# Antibody Fv substitutions against Metschnikowia holo-[acyl-carrier-protein] synthase

The target is holo-[acyl-carrier-protein] synthase from Metschnikowia.

Target sequence: MSMVKAIGVDMVKILRITRILQSTHRDRFLSKVLHKKELEVLARSNPERVLQFVAGSWAAKEAVFKTLDRKDQLRFQFRDWYRYNIEGKPNISRVDSFSSDQFLLSISHDGDHLITTVLRLE

Starting Fv, numbered sequentially along each chain: VH: QVQLQESGAEVMKPGASVKISCKATGYKFIMYEIEWMKQRPGGGLEYIGEIEPLVGLPYYNEKFKGKATFTADTSSNTAYMQLSSLTSEDSAVYYCARDDHGLDYWGQGTTLTVSS VL: DIELTQSPATLSVTPGDSVSLSCRASQSVGSDLHWYQQKSHEPPRLLIKYASTLESGIPSRFSGSGSGTDFTLSINSVETEDFGMYFCGQDKTLPITFGGGTKLEIK

Predicted structure:
């Protein structure tokens, strides 16, 4: 029934995110990358959860970007997308999307790197 | 179609400053760090540092702290490196490169000659 | 800083020979070791990332192996276009560091 429209893969070196979160640029980065719903979740999280969530969200949103048509890539902003879970499975969506496309998300990491895969279904 | 275009060759006097540009096209500029390298004639590659372009966070190799300054302009998709207090030791080719788990795209290089 | 030691410094060969270039790290870099080729008057070109993954557009005669501290770049049946400098580089930790290079030259 649903057709695979695109696949996006991204890998992030966790050190990149760690350096930013430990810098004076932390809050500006979070506000540019995270949706307000994601920021609300992080407000009560410990530092380790914040790091894993931010790294995962960054990589997921880069992977989403790679599934988008050129027009949507030109308008892309990280904070327009949010990552959430349905029954323990990660998902990602854009608020106010005109499209009914679904974006399936998988995340894996080994302490140094985090990889995400996004399948775009229509 | 990813391309990094550096500014042209420079001839400078000792004590001056120079600003080298690196304009990115063909990809989303804010998603990848830009790394800067120095190479003297017949020499190996030296890492100067990097800039994270979304928020402008730099990293400097200790050897180049005080020598190099990085900035990025997201409206023009351009990274900049300024070298200050130039000496003959700064005469080299300077490269910018995109960091995507390895330096997958490099600028063409900017030759800097510092002479009196 | 992680020091990368490349050997040999120069490798003189005849086209058609097969060769191996060595890169040794002063401490483990896992698989975060990449190989670059540089021809005269050109910027470096990424050949192999993550020790063994061939970059798109690179001929299959190139291969990489190793992990941790000892890494090898192999070229099966060297072609005339392969002569030039070869560098290894690590990005496990900052600062990024490069080996001193191996010059592959015609005998």
């Amino acid at each position: 029934m649903s057709m695979v429209k695109a696949i996006g893969v991204d890998m992030v070196k966790i050190l990149r995110i760690t350096r930013i979160l430990q810098s004076t640029h932390r809050d500006r980065f979070l506000s540019k990358v995270l949706h307000k719903k994601e920021l609300e979740v992080l407000a009560r999280s410990n530092p380790e959860r914040v790091l894993q969530f931010v790294a995962g969200s960054w990589a997921a949103k880069e992977a989403v970007f790679k599934t988008l048509d050129r027009k949507d890539q030109l308008r892309f902003q990280f904070r327009d997308w949010y990552r959430y879970n349905i029954e323990g499975k990660p998902n990602i969506s854009r608020v106010d999307s005109f499209s009914s496309d679904q974006f399936l998300l998988s995340i894996s990491h080994d302490g140094d790197h985090l990889i995400t895969t996004v399948l775009r279904l229509e | 179609q990813v391309q990094l275009q550096e500014s042209g060759a420079e001839v400078m006097k000792p004590g001056a400053s120079v600003k080298i540009s690196c304009k990115a096209t063909g990809y989303k500029f804010i998603m990848y760090e830009i790394e800067w390298m120095k190479q003297r004639p017949g020499g190996g590659l030296e890492y100067i540092g990097e800039i994270e372009p979304l928020v402008g966070l730099p990293y400097y190799n200790e050897k180049f702290k005080g020598k190099a300054t990085f900035t990025a302009d997201t409206s023009s998709n351009t990274a900049y490196m300024q070298l200050s207090s130039l000496t003959s030791e700064d005469s080299a080719v300077y490269y910018c490169a995109r960091d995507d788990h390895g330096l997958d795209y490099w600028g063409q290089g900017t030759t800097l000659t510092v002479s009196s | 800083d992680i020091e990368l030691t490349q050997s040999p410094a120069t490798l003189s060969v005849t086209p058609g020979d097969s060769v191996s270039l060595s890169c040794r790290a002063s401490q483990s870099v896992g698989s975060d070791l990449h190989w670059y080729q540089q021809k005269s008057h050109e910027p470096p070109r990424l050949l192999i990332k993550y020790a063994s993954t061939l970059e798109s557009g690179i001929p299959s005669r190139f291969s990489g192996s190793g992990s941790g501290t000892d890494f090898t770049l192999s070229i099966n049946s060297v072609e005339t276009e392969d002569f030039g400098m070869y560098f290894c580089g690590q990005d496990k930790t900052l600062p990024i560091t490069f080996g001193g290079g191996t010059k592959l030259e015609i005998k």

All structures and binding effects are predictions from modelled interfaces, not measurements.

## Step 1. VH M31K, E50D and V55Y

VH M31 lies against target E62, F65, F76 and F78, and its backbone hydrogen-bonds to R16. VH E50 forms a salt bridge with target R19. VH V55 contacts target H25, R28 and F29, with a backbone hydrogen bond to R28.

According to the prediction, these substitutions make the binder far worse at holding the target, and the starting design remains the current lead. The variant cannot be placed reliably. A charge among phenylalanines, a shorter acid or a bulky ring at VH 55 could each be responsible.

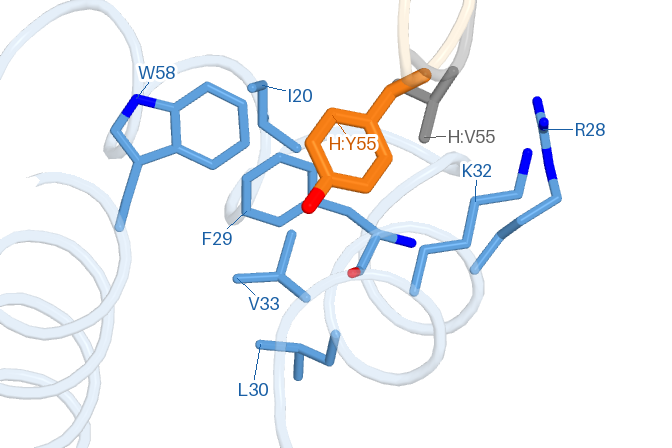
VH V55Y laid onto the earlier pose near target R28, F29 and K32, with the old side chain gray, the new one orange and target residues blue. The close-ups each come from a single predicted structure, whose polar contacts are dashed; the discussion ignores those that don't recur across predictions.

## Step 2. VH L57I, VH Y59D and VL D91N

VH L57 contacts target R19, I20, S23 and H25, while VH Y59 only grazes R19. VL D91 holds target K13 through a salt bridge and a backbone hydrogen bond.

The predicted effect on affinity is strongly detrimental, and the set is discarded. VH D59 gains a salt bridge to R19, but VL N91 keeps only the hydrogen bond to K13. VH I57 trades R19 and S23 for F29, and neighbouring VH L54, V55 and P58 each lose contact with part of the target. New hydrogen bonds from VH K28 to the target backbone apparently cannot offset the disturbed CDR-H2 and the lost K13 charge pair.

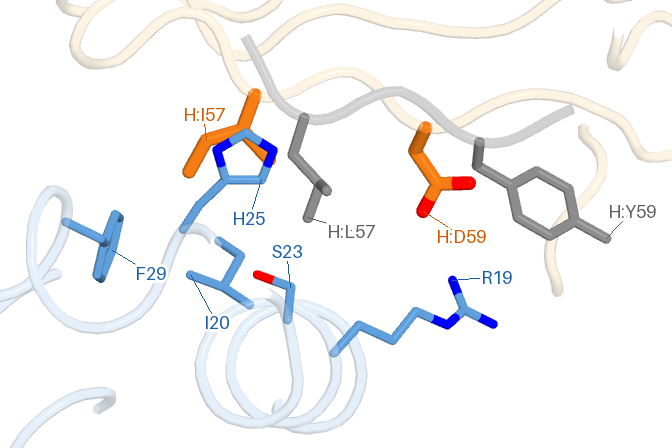
VH L57I and Y59D with target R19, I20, S23, H25 and F29.

## Step 3. VH K28W and VL L94V

VH K28 rests against target F65, and VL L94 against target R19.

Predicted binding is greatly weakened relative to the current lead, which stands. No dependable model of the complex emerges, so the cause is uncertain. Tryptophan may be too bulky beside F65, or valine too short to reach R19.

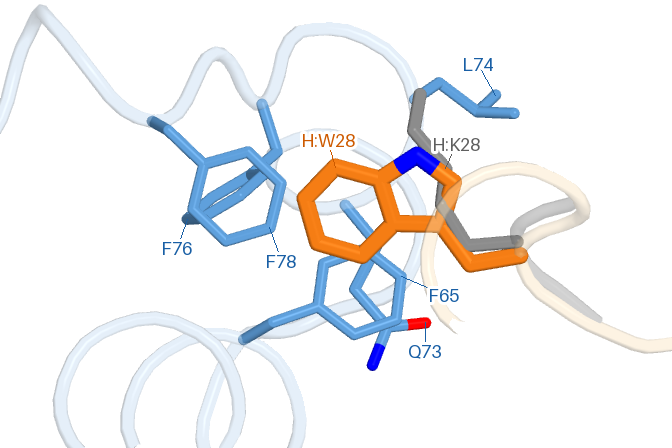
VH K28W laid onto the earlier pose near target F65, Q73, L74 and F76.

## Step 4. VH L54W and VL Y50W

VH L54 nestles against target F29, K32 and W58, with a backbone hydrogen bond to K32. VL Y50 contacts target M11 and H113 and hydrogen-bonds to the latter.

After these substitutions, the binder is expected to hold the target more loosely, so neither is kept. VH W54 retains F29 and K32 but loses W58 and the hydrogen bond. It reaches target F78, which VH I30 no longer touches. VL W50 keeps only M11, while VL D32 takes over the bond to H113. The larger rings seem to rearrange contacts without improving the fit.

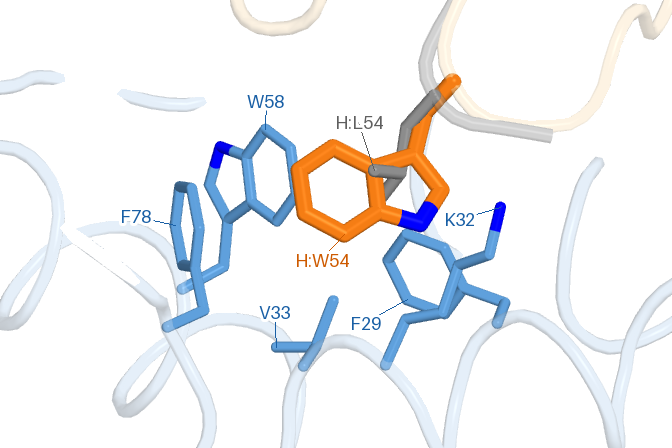
VH L54W with target F29, K32, W58 and F78.

## Step 5. VH M31I and H101D

VH M31 occupies the largely aromatic patch around target F65, F76 and F78. VH H101 contacts target M11 and V12 and hydrogen-bonds to the M11 backbone.

The computed verdict is a large loss, and the current lead is unchanged. The variant's position on the target is unresolved. Branched isoleucine may fit the patch poorly, or aspartate may be ill suited to the nonpolar M11 and V12.

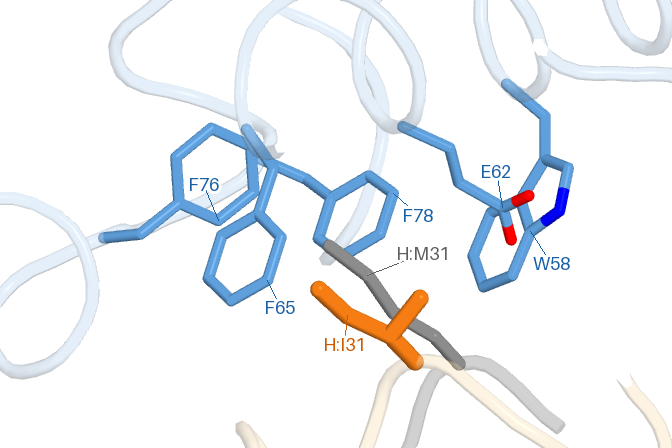
VH M31I with target W58, E62, F65, F76 and F78.

## Step 6. VH I30P, Y32R and Y59F

VH I30 contacts target F78. VH Y32 lightly brushes target R16 and K66, as VH Y59 does R19.

The prediction is that this set makes the binder worse at holding the target, and it is dropped. VH P30 loses F78, and VH F59 remains marginal. VH R32 forms salt bridges with target D10 and E62 but also lies near the positive R16 and K66. Repulsion may cancel the attraction, leaving the lost hydrophobic contact uncompensated.

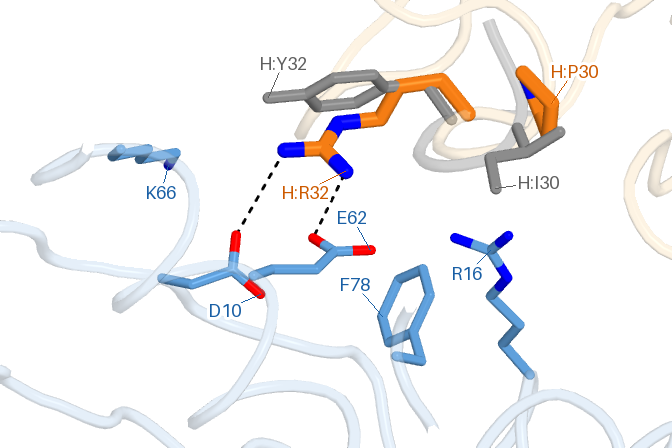
VH Y32R and I30P with target D10, R16, E62, K66 and F78.

## Step 7. VH Y32I, V55F and L57V

VH Y32 makes only glancing contact with target R16 and K66. VH V55 and L57 together cover target R19, I20, S23, H25, R28 and F29.

The expected effect on affinity is severely detrimental, so the current lead stays. No trustworthy binding geometry is found. As in step 1, the variant has an aromatic residue at VH 55, which suggests limited room there, although neither step tests this alone.

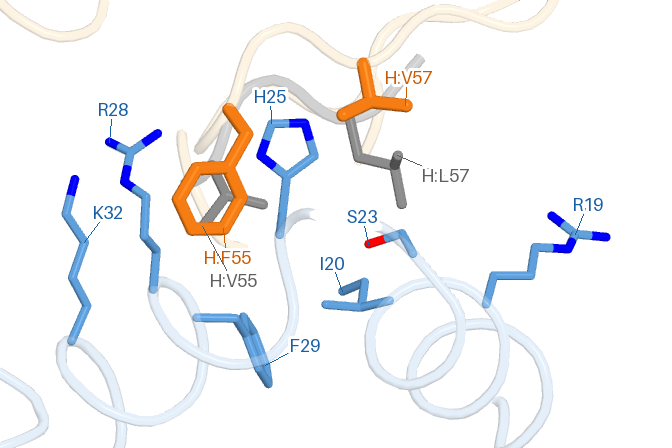
VH V55F and L57V with target I20, S23, H25, R28 and F29.

## Step 8. VH Y32I and Y59I

Both tyrosines are peripheral, VH Y32 near target R16 and K66 and VH Y59 near target R19.

Predicted binding is essentially unchanged, and the current lead is retained. VH I32 has no stable target contact, and VH I59 just skims R19. VH E50, L57 and P58 all lose their interactions with R19, at no evident cost. Because Y32I is tolerated here, the loss in step 7 more likely arises from V55F, L57V or both.

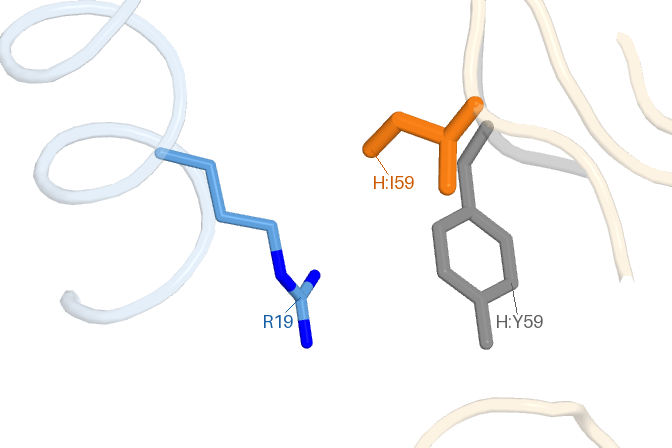
VH Y59I with target R19.

## Step 9. VH M31L, VH E33Q and VL L94Y

VH M31 contacts target E62, F65, F76 and F78. VH E33 lies against target R16 and forms a salt bridge with it, and VL L94 touches target R19.

With these substitutions, the modelled binder holds on about as tightly as the current lead, and they are not adopted. VH L31 loses F76, VH Q33 stays against R16 without the salt bridge, and VL Y94 adds target L15. Either the bridge matters little or gains and losses balance.

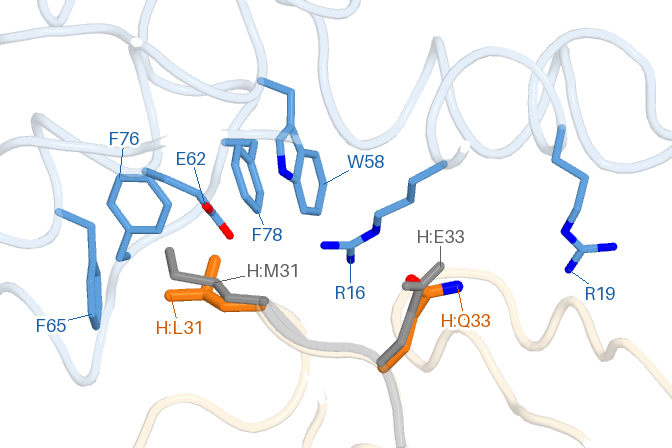
VH M31L and E33Q with target R16, E62, F65, F76 and F78.

## Step 10. VH M31F and Y32D

VH M31 sits among target E62, F65, F76 and F78, while adjacent VH Y32 hardly engages target R16 and K66.

The computed verdict is a gain, and this variant becomes the current lead. VH F31 preserves all the methionine's contacts, including the backbone hydrogen bond to R16. VH D32 lies near the like-charged target E62, which is unlikely to help. A rigid ring fitting among the target's phenylalanines is the more plausible explanation, though the substitutions are not separated.

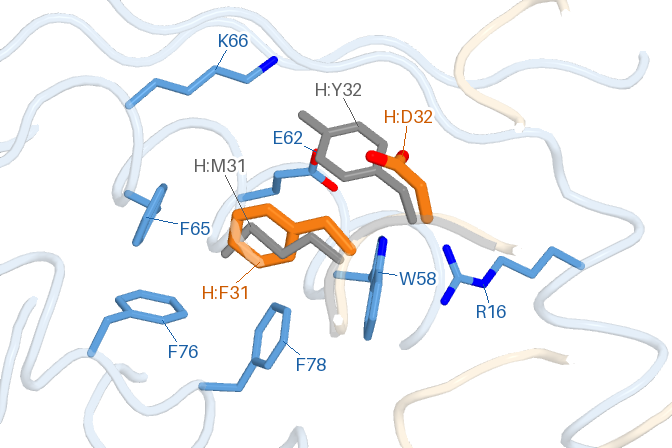
VH M31F and Y32D with target R16, E62, F65, F76 and F78.

## Step 11. VH G56D and VL Y50F

VH G56 makes slight contact with target H25. In the current lead, VL Y50 touches target M11 and no longer bonds to H113.

According to the prediction, the pair makes the binder better at holding the target, and both are carried forward. VH D56 remains marginal to H25, and VL F50 keeps M11. Elsewhere, VH H101 regains target V12 and VL L94 loses target R19. Shedding a hydroxyl that has no target partner may help, but the contacts do not clearly explain the gain.

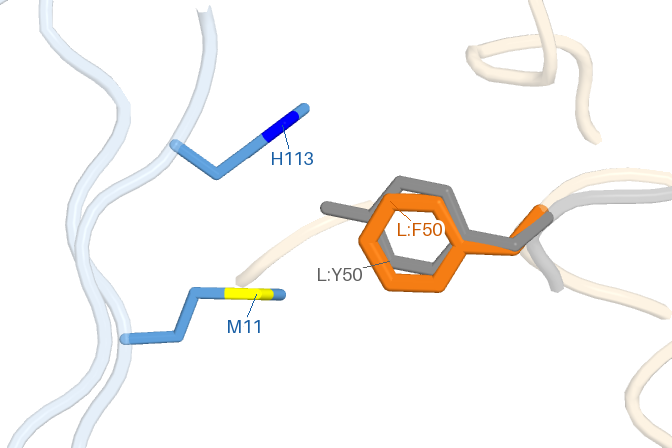
VL Y50F with target M11 and H113.

## Step 12. VH D32Y, E33Q and E50Y

VH D32 sits close to target E62. VH E33 and E50 form salt bridges with target R16 and R19, respectively.

The predicted effect on affinity is beneficial, making this the current lead. The restored VH Y32 lightly touches R16 and E62 and removes the pairing of like charges. VH Q33 still lies against R16, and VH Y50 hydrogen-bonds to R19. Neutral polar groups may engage these arginines at a lower cost of shedding water, although relief at VH 32 could also account for the gain.

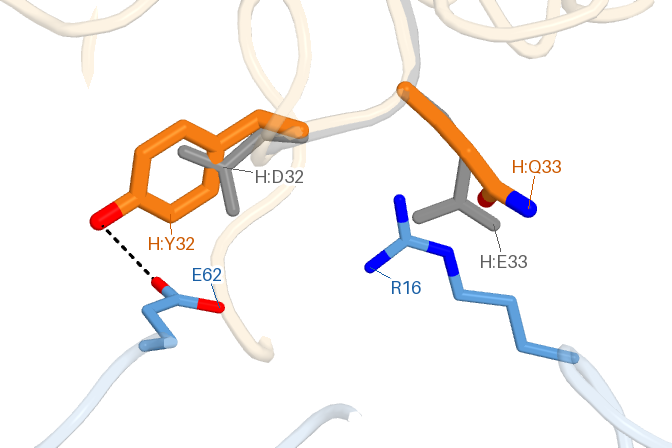
VH E33Q and D32Y with target R16 and E62.

## Step 13. VH Q33F and E52Y

VH Q33 contacts target R16. VH E52 forms a salt bridge with the same arginine and touches target I20.

Predicted binding is much weaker than that of the current lead, which is kept. VH F33 still meets R16, while VH Y52 contacts I20 and F29 and hydrogen-bonds to W58. The binder shifts, losing the hydrogen bonds from VH F31 to R16 and from VH Y50 to R19, as well as the VH L54 contact with W58. The added bulk probably crowds a site that also loses its remaining salt bridge.

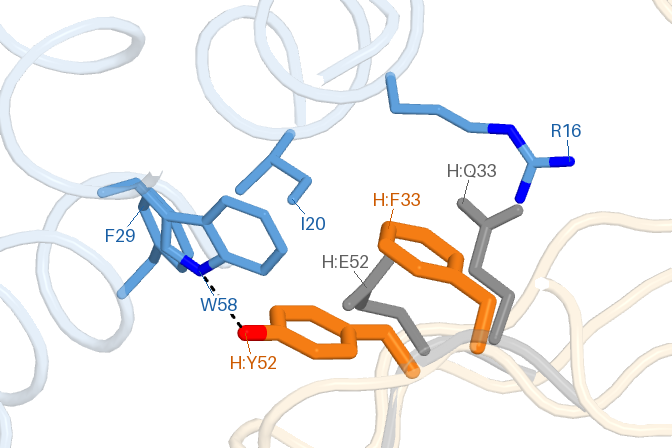
VH E52Y and Q33F with target R16, I20, F29 and W58.

## Step 14. VH Q33D and Y50S

VH Q33 lies against target R16, and VH Y50 hydrogen-bonds to target R19.

After these substitutions, the binder is predicted to hold on more loosely, and neither is retained. VH D33 adds a salt bridge to R16, and the VH P58 backbone again bonds to R19, but VH S50 scarcely reaches that arginine. The tyrosine's loss may outweigh these gains, or an acid at VH 33 may itself be costly.

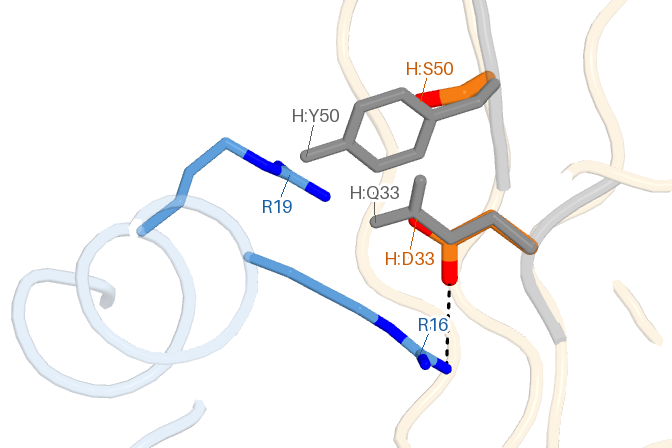
VH Q33D and Y50S with target R16 and R19.

## Final design

The best design is that of step 12, with a confidently modelled interface and far better predicted binding than the start. It carries VH M31F, E33Q, E50Y and G56D, together with VL Y50F.

Final Fv: VH: QVQLQESGAEVMKPGASVKISCKATGYKFIFYQIEWMKQRPGGGLEYIGYIEPLVDLPYYNEKFKGKATFTADTSSNTAYMQLSSLTSEDSAVYYCARDDHGLDYWGQGTTLTVSS VL: DIELTQSPATLSVTPGDSVSLSCRASQSVGSDLHWYQQKSHEPPRLLIKFASTLESGIPSRFSGSGSGTDFTLSINSVETEDFGMYFCGQDKTLPITFGGGTKLEIK

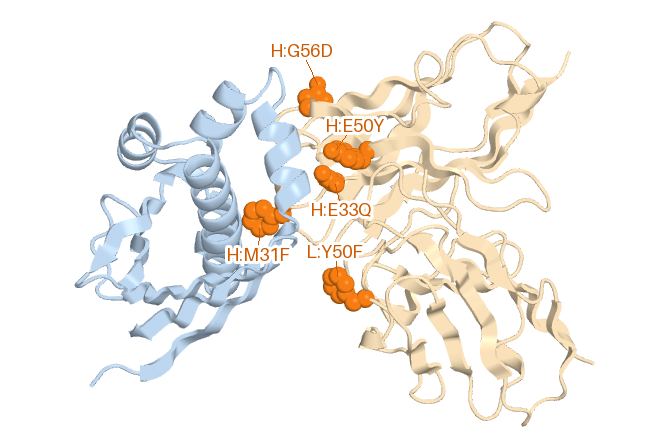
The final complex, with the target pale blue, the binder pale orange and side chains that differ from the start as orange spheres.

## What the target wants from a binder

The predictions favor hydrophobic cover for the target's aromatic surfaces. Phenylalanine at VH 31, flanked by VH K28 and I30, serves target F65, F76 and F78. The aliphatic VH L54, V55 and L57 suit the region around target I20, H25, F29 and W58.

At target R16 and R19, the favored combination is an acid at VH 52, glutamine at VH 33 and tyrosine at VH 50; additional salt bridges do not reliably help. At the target's M11–K13 strand, the best design uses VL F50 and VH H101 against M11 and the acidic VL D91 against K13, while VL K92 pairs with target D112.

The predictions disfavor variants with aromatic residues at VH 52, 54 or 55, β-branched residues at VH 57, lysine or isoleucine at VH 31, or short side chains at VH 50. Charge at VH 32 also appears best avoided, since target residues of both signs lie nearby. Every substitution is tested alongside others, so these preferences remain inferences.